# A nanobody against an ASCH domain-containing protein

The site on this ASCH domain-containing protein mixes charged side chains with aromatic and aliphatic ones. A binder must cover the nonpolar surface without taking water away from charges for which it offers no partner. Here a nanobody (VHH) is varied against that problem.

Target sequence: MERPKLGLIVREPYASLIVDGRKVWEIRRRKTRHRGPLGIVSGGRLIGQADLVGVEGPFSVEELLAHQEKHLAEEAFLRAYAKDEPLYAWVLENAFRYEKPLHVPRRPGRVMFVDLSEVRW

Starting nanobody: QLQLVESGGGLVQPGGSLRLSCEASGFTVSRSIIYWYRQAPGKQRELVAFITSSGTTDYADSVKGRFTISRDNAKNTVYLQMNSLRPEDTAIYYCAKLWVRGSNYDDYWGKGTPVTVSS

The predicted pose of the binder on its target:
Amino acid sequence: MERPKLGLIVREPYASLIVDGRKVWEIRRRKTRHRGPLGIVSGGRLIGQADLVGVEGPFSVEELLAHQEKHLAEEAFLRAYAKDEPLYAWVLENAFRYEKPLHVPRRPGRVMFVDLSEVRW
Amino acid sequence: QLQLVESGGGLVQPGGSLRLSCEASGFTVSRSIIYWYRQAPGKQRELVAFITSSGTTDYADSVKGRFTISRDNAKNTVYLQMNSLRPEDTAIYYCAKLWVRGSNYDDYWGKGTPVTVSS
């Protein structure tokens, strides 16, 4: 299994839902060109990984509500997040939780991605 | 305000059945994702099942085929029908709404209803 070099910062409980394979769509305002292994980081901890295999969209909130079992986002969240702009689903596969969460050193700035090169495996 | 109240737990023999209820107030279950979690002694809380606003359901592998989540929108209540119970199903069962409102992230949990499966 390939170790991820890039992590995605996700709030709980959604980070756990991802690594446990329940949430297979991560909803974002933007597309991404990243593909392959993606670490799932929450609260300064790398708790698992998934493979980013594609991006679907653009979606309206109404279209996303038809796929709620995939993204597990509440309607009220989607409306507040989108503000009438289209949204995208980052499609995740092969998720698994690590037995032991790993510390992720803090990086300055507000980024959705974090570099995992300094993680001690 | 936002409240979830579980009921229906108890002591049951292996192979038996129980129906748990989760009555919601302060929000509408038909427009929400409602989860059932459980926590056995000495273990972390684990997901059991969820039901989305559209009525799509999913289950943990350990309970698939034995448990059914459902809801009654008129009663604003979500149910967990538990059949073919096993000793490893012994836990405190919680219903939850994992709420995000604007930029605030609040989890709403019931107080739990204990289920014991024992001879």

Every structure is computed, and every judgment about binding is drawn from those models without any measurement. Residues are numbered sequentially along each chain, not by an antibody scheme. All mutations are in the binder, and each variant is compared with its parent, the best design up to that point.

## The aromatic ring at position 105 of CDR3

The mutation p.Tyr105Phe removes the hydroxyl from a ring that rests against target Arg11 and Tyr14. It is predicted to be harmless, and the parent stays. The phenylalanine lies against target Tyr14 and Phe77, suggesting that one set of packing partners can substitute for another.

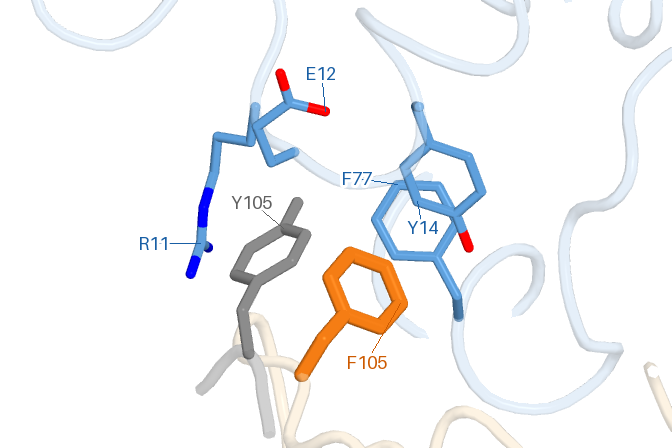
The p.Tyr105Phe site, with the old side chain gray, the new one orange, and target Arg11, Glu12, Tyr14 and Phe77 blue. Here and below, any dashes link polar atoms that lie close in one sampled model; the description keeps to bonds found in a majority of the models.

## Small polar residues in CDR2 and CDR1

In CDR2, p.Thr52Arg puts a long cation in place of a threonine that sits against target Gln68 and Glu69. The variant scores far below the parent. No reliable binding pose emerges, so crowding by the arginine is only a possible explanation.

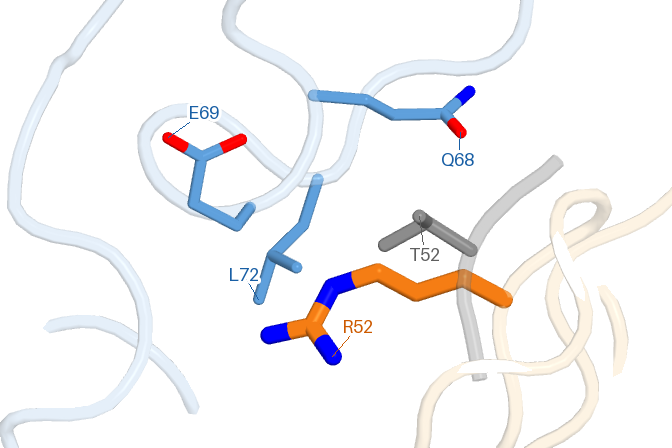
The p.Thr52Arg site with target Gln68, Glu69 and Leu72.

In CDR1, p.Ser32Asp alters a serine that only grazes target Glu74. The change is predicted to be severely damaging. The binder cannot be placed with confidence, though repulsion between neighboring carboxylates is a plausible cause.

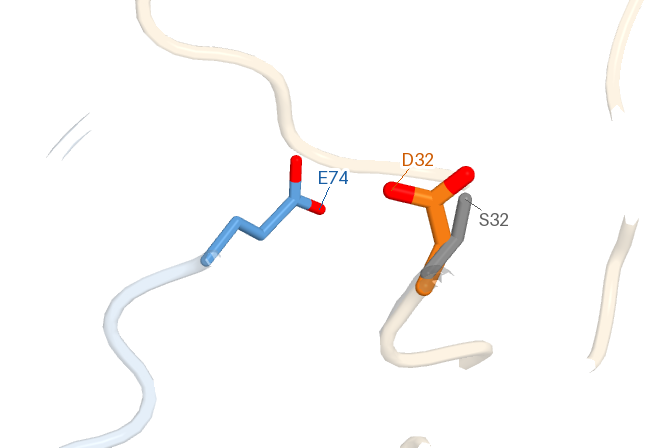
The p.Ser32Asp site with target Glu74.

With p.Thr52Asn, a neutral amide replaces the threonine beside target Gln68 and Glu69. This variant falls far below the parent, and its pose is uncertain. Positive charge therefore cannot be the whole difficulty at this position.

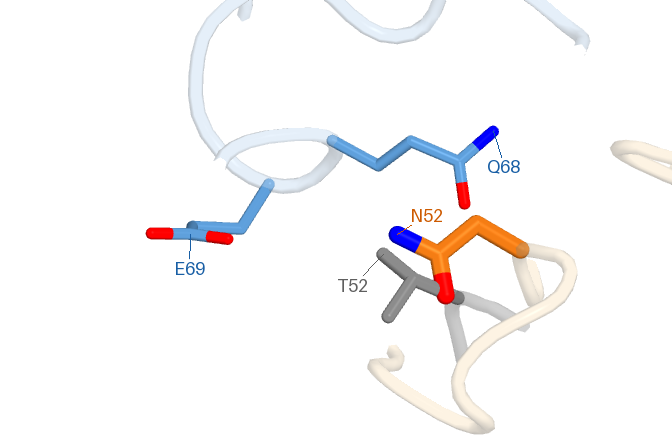
The p.Thr52Asn site with target Gln68 and Glu69.

The mutation p.Thr52Ser keeps the hydroxyl next to target Gln68 and Glu69 and deletes only a methyl group. It is predicted to be very harmful, again leaving no dependable pose. Since larger and smaller replacements all fare badly, threonine's branched shape probably matters, either for packing or for holding the loop.

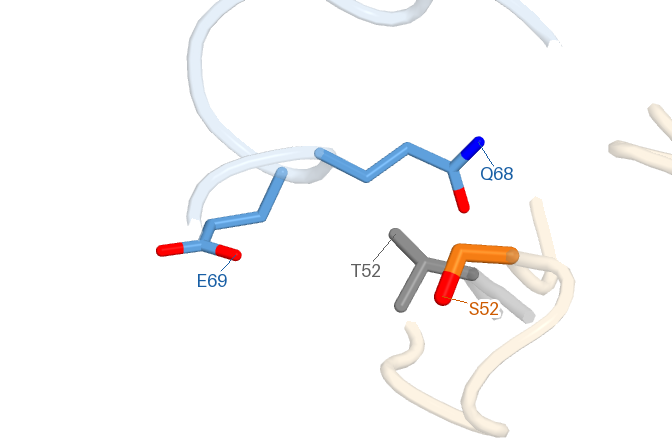
The p.Thr52Ser site with target Gln68 and Glu69.

## CDR3 over target Pro13 and Tyr14

The mutation p.Leu98Ile exchanges a leucine in contact with target Pro13 for its isomer. The modelled interface improves, and this variant becomes the parent. Ile98 reaches target Tyr14 as well as Pro13, so branching closer to the backbone appears to fit these rings better.

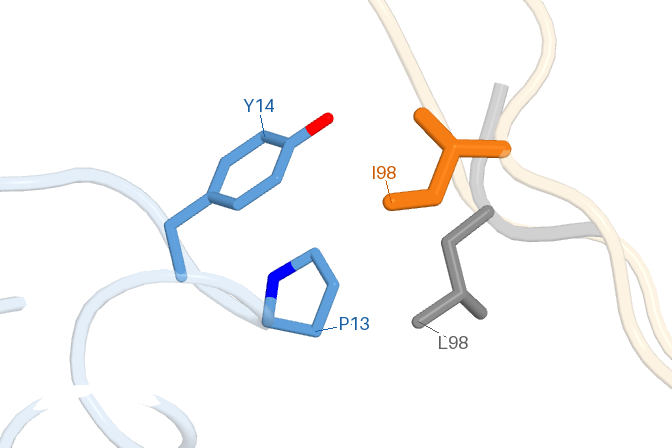
The p.Leu98Ile site with target Pro13 and Tyr14.

In this parent, binder Tyr105 meets target Arg11, Tyr14 and Phe77, and p.Tyr105Glu replaces its ring with an acid. The result is predicted to be harmful. Glu105 merely brushes target Glu12 and Pro13, and binder Phe50 loses contact with target Glu69. A carboxylate is probably ill suited to an aromatic patch bordered by another acid.

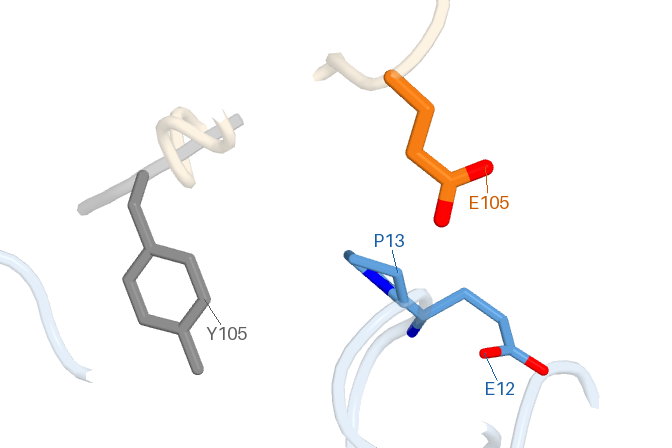
The p.Tyr105Glu site with target Glu12 and Pro13, the old binder overlaid on the new pose.

## CDR2 around target Arg22 and Leu72

The mutation p.Tyr59Trp enlarges a residue that now has only slight contact with target Arg22. It scores below the parent. Tryptophan engages the arginine no more closely, while binder Tyr105 parts from target Phe77. The local contacts do not explain the decline.

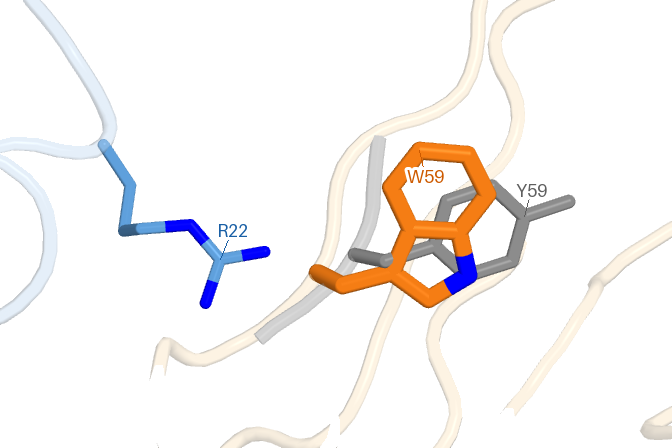
The p.Tyr59Trp site with target Arg22.

Binder Phe50 spans target Glu69 and Leu72, and p.Phe50Leu makes it smaller and aliphatic. The modelled interface deteriorates. Leu50 retains only Leu72, and binder Tyr105 again loses target Phe77. The breadth of the ring seems necessary to cover this surface.

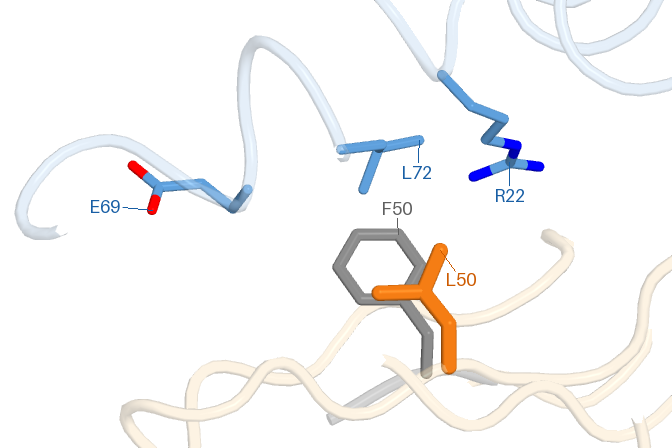
The p.Phe50Leu site with target Arg22, Glu69 and Leu72.

The mutation p.Asp58Asn neutralizes an aspartate that forms a salt bridge with target Arg22. It is predicted to be advantageous and is carried forward. Asn58 makes a hydrogen bond to the arginine, which also gains a backbone hydrogen bond with binder framework residue Leu47. An amide costs less to desolvate than a carboxylate, and it may let the arginine settle between both partners.

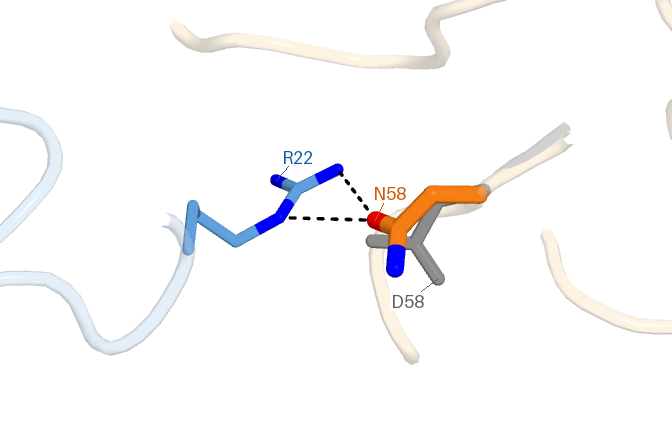
The p.Asp58Asn site with target Arg22.

## Along CDR3, with a position in CDR1

The variant p.Val29Phe/p.Asp107Ile changes a CDR1 valine with no consistent target contact and a CDR3 aspartate lying against target Pro13. It scores above the parent and replaces it. Phe29 also lacks a steady partner, Ile107 keeps the proline contact, and binder Ser53 loses its backbone hydrogen bond to target Gln68. Hydrocarbon should suit a proline ring better than a charge does, but this comparison cannot divide the credit between the mutations.

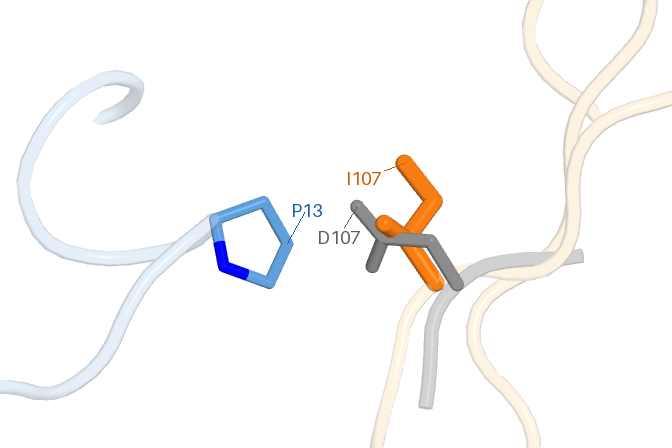
The p.Asp107Ile site with target Pro13.

In p.Tyr105Phe/p.Ile107Asp, the tyrosine now covering target Arg11, Pro13, Tyr14 and Phe77 loses its hydroxyl, and the isoleucine on Pro13 reverts to aspartate. Together they are predicted to be damaging. Neither new residue holds Pro13, although Phe105 keeps the other partners. Binder Val100 loses target Ala76, while binder Ser53 regains its backbone bond. Uncovering the proline is a likely cost.

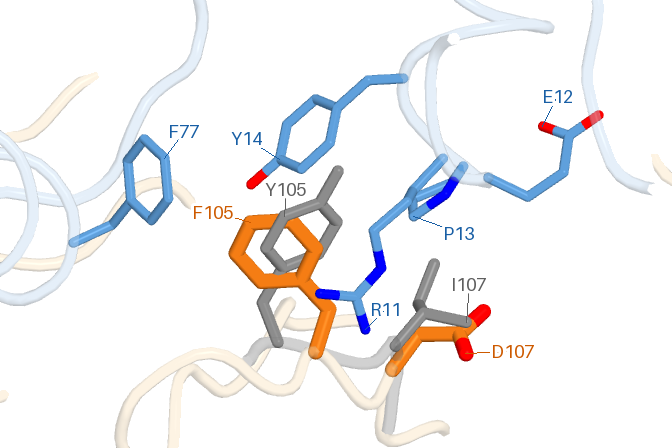
The p.Tyr105Phe/p.Ile107Asp sites with target Arg11, Glu12, Pro13, Tyr14 and Phe77.

The pair p.Lys97Phe/p.Ser103Gly removes a lysine salt-bridged to target Glu74 and a serine that skims target Arg11 and Phe77. It scores about level with the parent, which is retained. Phe97 finds no stable partner, Gly103 lightly meets target Phe77 and Ala80, and binder Ile98 gains contact with Glu74. The salt bridge may contribute little, or the changes may offset each other.

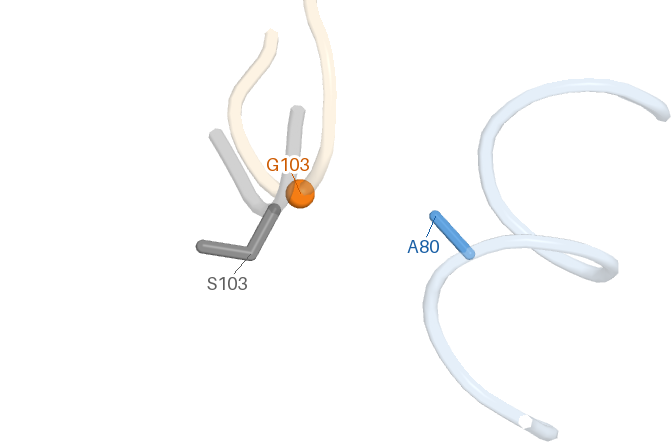
The p.Ser103Gly site with target Ala80.

Applied alone to this parent, p.Tyr105Phe again trims the ring lying on target Arg11, Pro13, Tyr14 and Phe77. It is predicted to be tolerated but is not adopted. All those contacts persist, and binder Ser103 adds a backbone hydrogen bond to Arg11. The hydroxyl thus looks dispensable, which points to Asp107 as the likelier liability in p.Tyr105Phe/p.Ile107Asp.

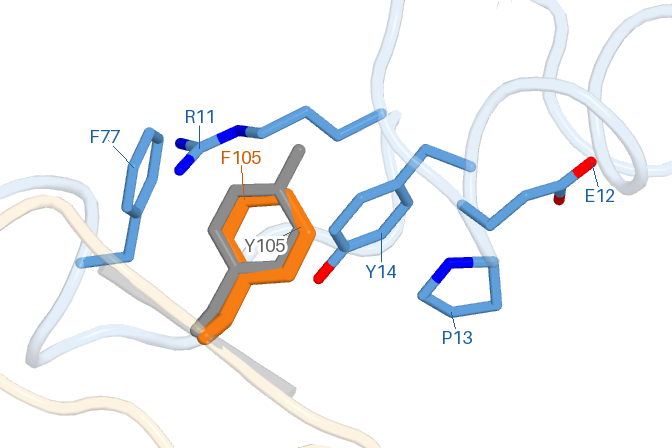
The p.Tyr105Phe site with target Arg11, Glu12, Pro13, Tyr14 and Phe77.

## Contacts at target Gln68 and Arg11

The mutation p.Ser53Thr adds a methyl group to a CDR2 serine hydrogen-bonded to target Gln68. The variant is predicted to be neutral, leaving the parent in place. Thr53 keeps that bond and adds one through the backbone. Either residue can apparently supply the polar contact.

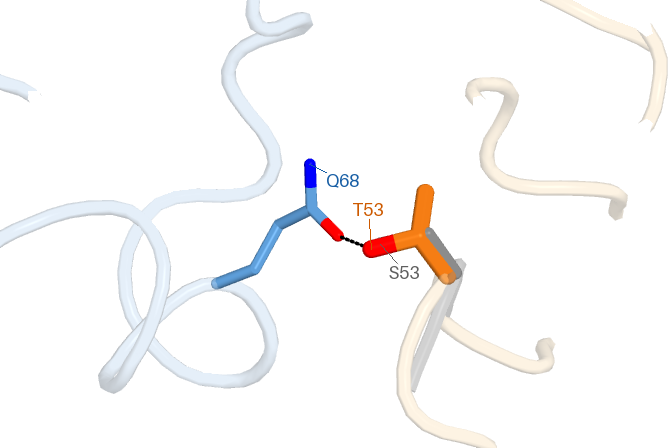
The p.Ser53Thr site with target Gln68.

With p.Tyr105Ala, the whole ring is removed from its seat on target Arg11, Pro13, Tyr14 and Phe77. This is predicted to be harmless, though it is not carried forward. Ala105 still meets Arg11 and Tyr14, and binder Val100 trades target Glu74 and Ala76 for Tyr14. Backbone hydrogen bonds appear from binder Gly102 to target Arg11 and from binder Ser53 to target Gln68. These adjustments may compensate for the ring, implying that glutamate's earlier penalty owed more to charge than to lost bulk.

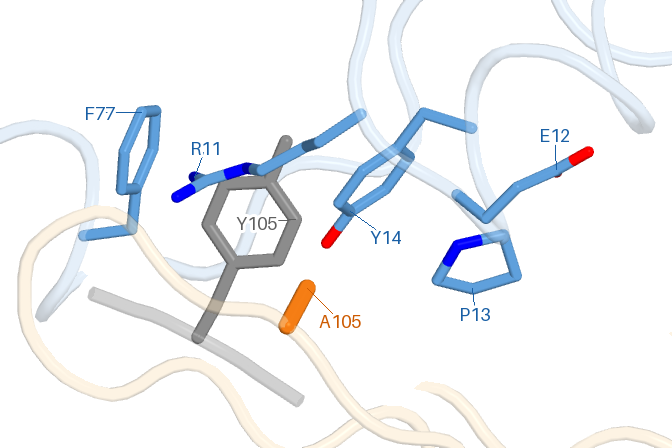
The p.Tyr105Ala site with target Arg11, Glu12, Pro13, Tyr14 and Phe77.

## The surface around target Tyr14 and Glu74

The mutation p.Ile98Asp introduces a carboxylate where isoleucine covers target Pro13 and Tyr14. The modelled interface deteriorates sharply. Asp98 contacts Tyr14 and hydrogen-bonds to it, but leaves Pro13 and sits near the negative charge of target Glu74. Binder Val100 loses target Glu74 and Ala76, and binder Phe50 loses target Glu69. Repulsion and lost nonpolar packing probably outweigh both the new bond and the restored backbone bond of binder Ser53.

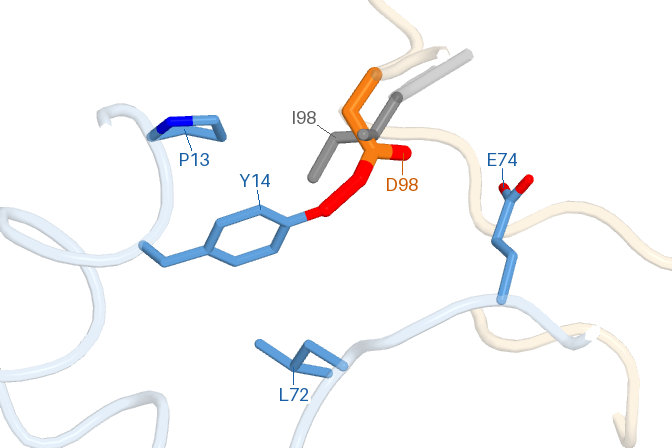
The p.Ile98Asp site with target Pro13, Tyr14, Leu72 and Glu74.

In CDR1, p.Ile33Phe enlarges a residue that nestles among target Gln68, Leu72 and Glu74 and makes a backbone hydrogen bond to Glu74. It scores far below the parent. Phe33 touches target Gln68, Ala73 and Glu74, but the Leu72 contact and the hydrogen bond are gone. So are the salt bridge from binder Arg31 to target Glu75, the backbone bond from binder Leu47 to target Arg22, and the contact of binder Phe50 with target Glu69. New contacts form at target Pro13 and Leu17, suggesting that the bulky ring shifts the whole binder.

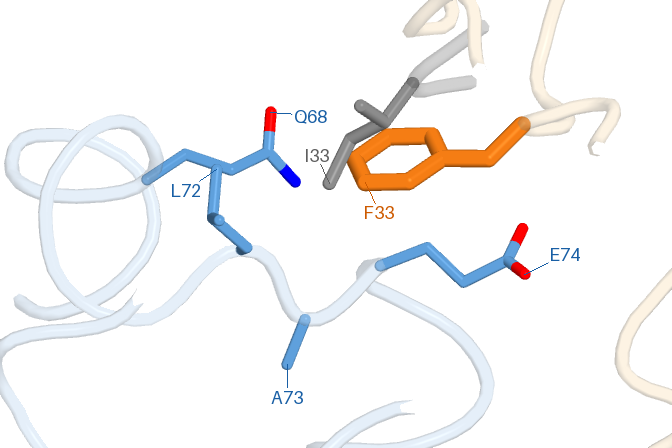
The p.Ile33Phe site with target Gln68, Leu72, Ala73 and Glu74.

The mutation p.Tyr105Trp widens the ring that covers target Arg11, Pro13, Tyr14 and Phe77. It is predicted to be tolerated, and the parent stands. Trp105 gives up Pro13 but keeps the rest, adding a backbone hydrogen bond to Arg11 and a hydrogen bond to the main chain of target Glu12. Gains and losses appear to balance.

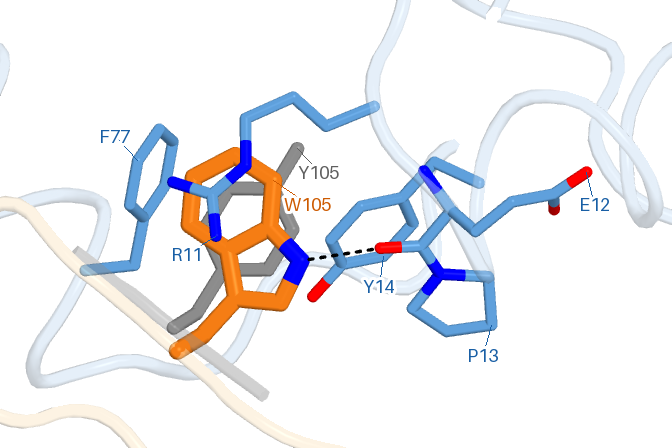
The p.Tyr105Trp site with target Arg11, Glu12, Pro13, Tyr14 and Phe77.

## The interface as a whole

The best design is p.Val29Phe/p.Asp58Asn/p.Leu98Ile/p.Asp107Ile. It scores far above the starting nanobody, and its interface is predicted with confidence.

Final sequence: QLQLVESGGGLVQPGGSLRLSCEASGFTFSRSIIYWYRQAPGKQRELVAFITSSGTTNYADSVKGRFTISRDNAKNTVYLQMNSLRPEDTAIYYCAKIWVRGSNYDIYWGKGTPVTVSS

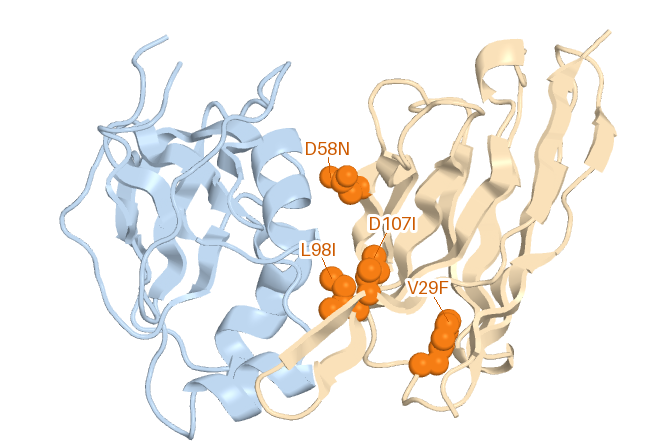
The final complex, with the target pale blue, the binder pale orange, and side chains that differ from the start as orange spheres.

Along the target stretch from Gln68 to Glu75, the predictions favor precise shapes in the binder: isoleucine at 33, phenylalanine at 50 and threonine at 52. Serine or threonine serves at 53. Binder Arg31 and Lys97 pair with target Glu75 and Glu74, although neither is tested alone. At target Arg22, the models prefer a neutral amide at binder position 58 to an acid.

Over target Pro13 and Tyr14, the predictions favor branched hydrocarbon, with isoleucine at binder position 98 and, on less direct evidence, at 107. Any contribution from binder Phe29 remains unresolved. Binder position 105 accepts tyrosine, phenylalanine, tryptophan or alanine, so broad contact need not make a side chain essential.

The models disfavor acids at binder positions 32, 98, 105 and probably 107, larger aromatic residues at 33 and 59, leucine at 50, and every replacement tried at 52. For all its charges, this site is predicted to reward close packing and neutral hydrogen bonds more than the added charges tried here.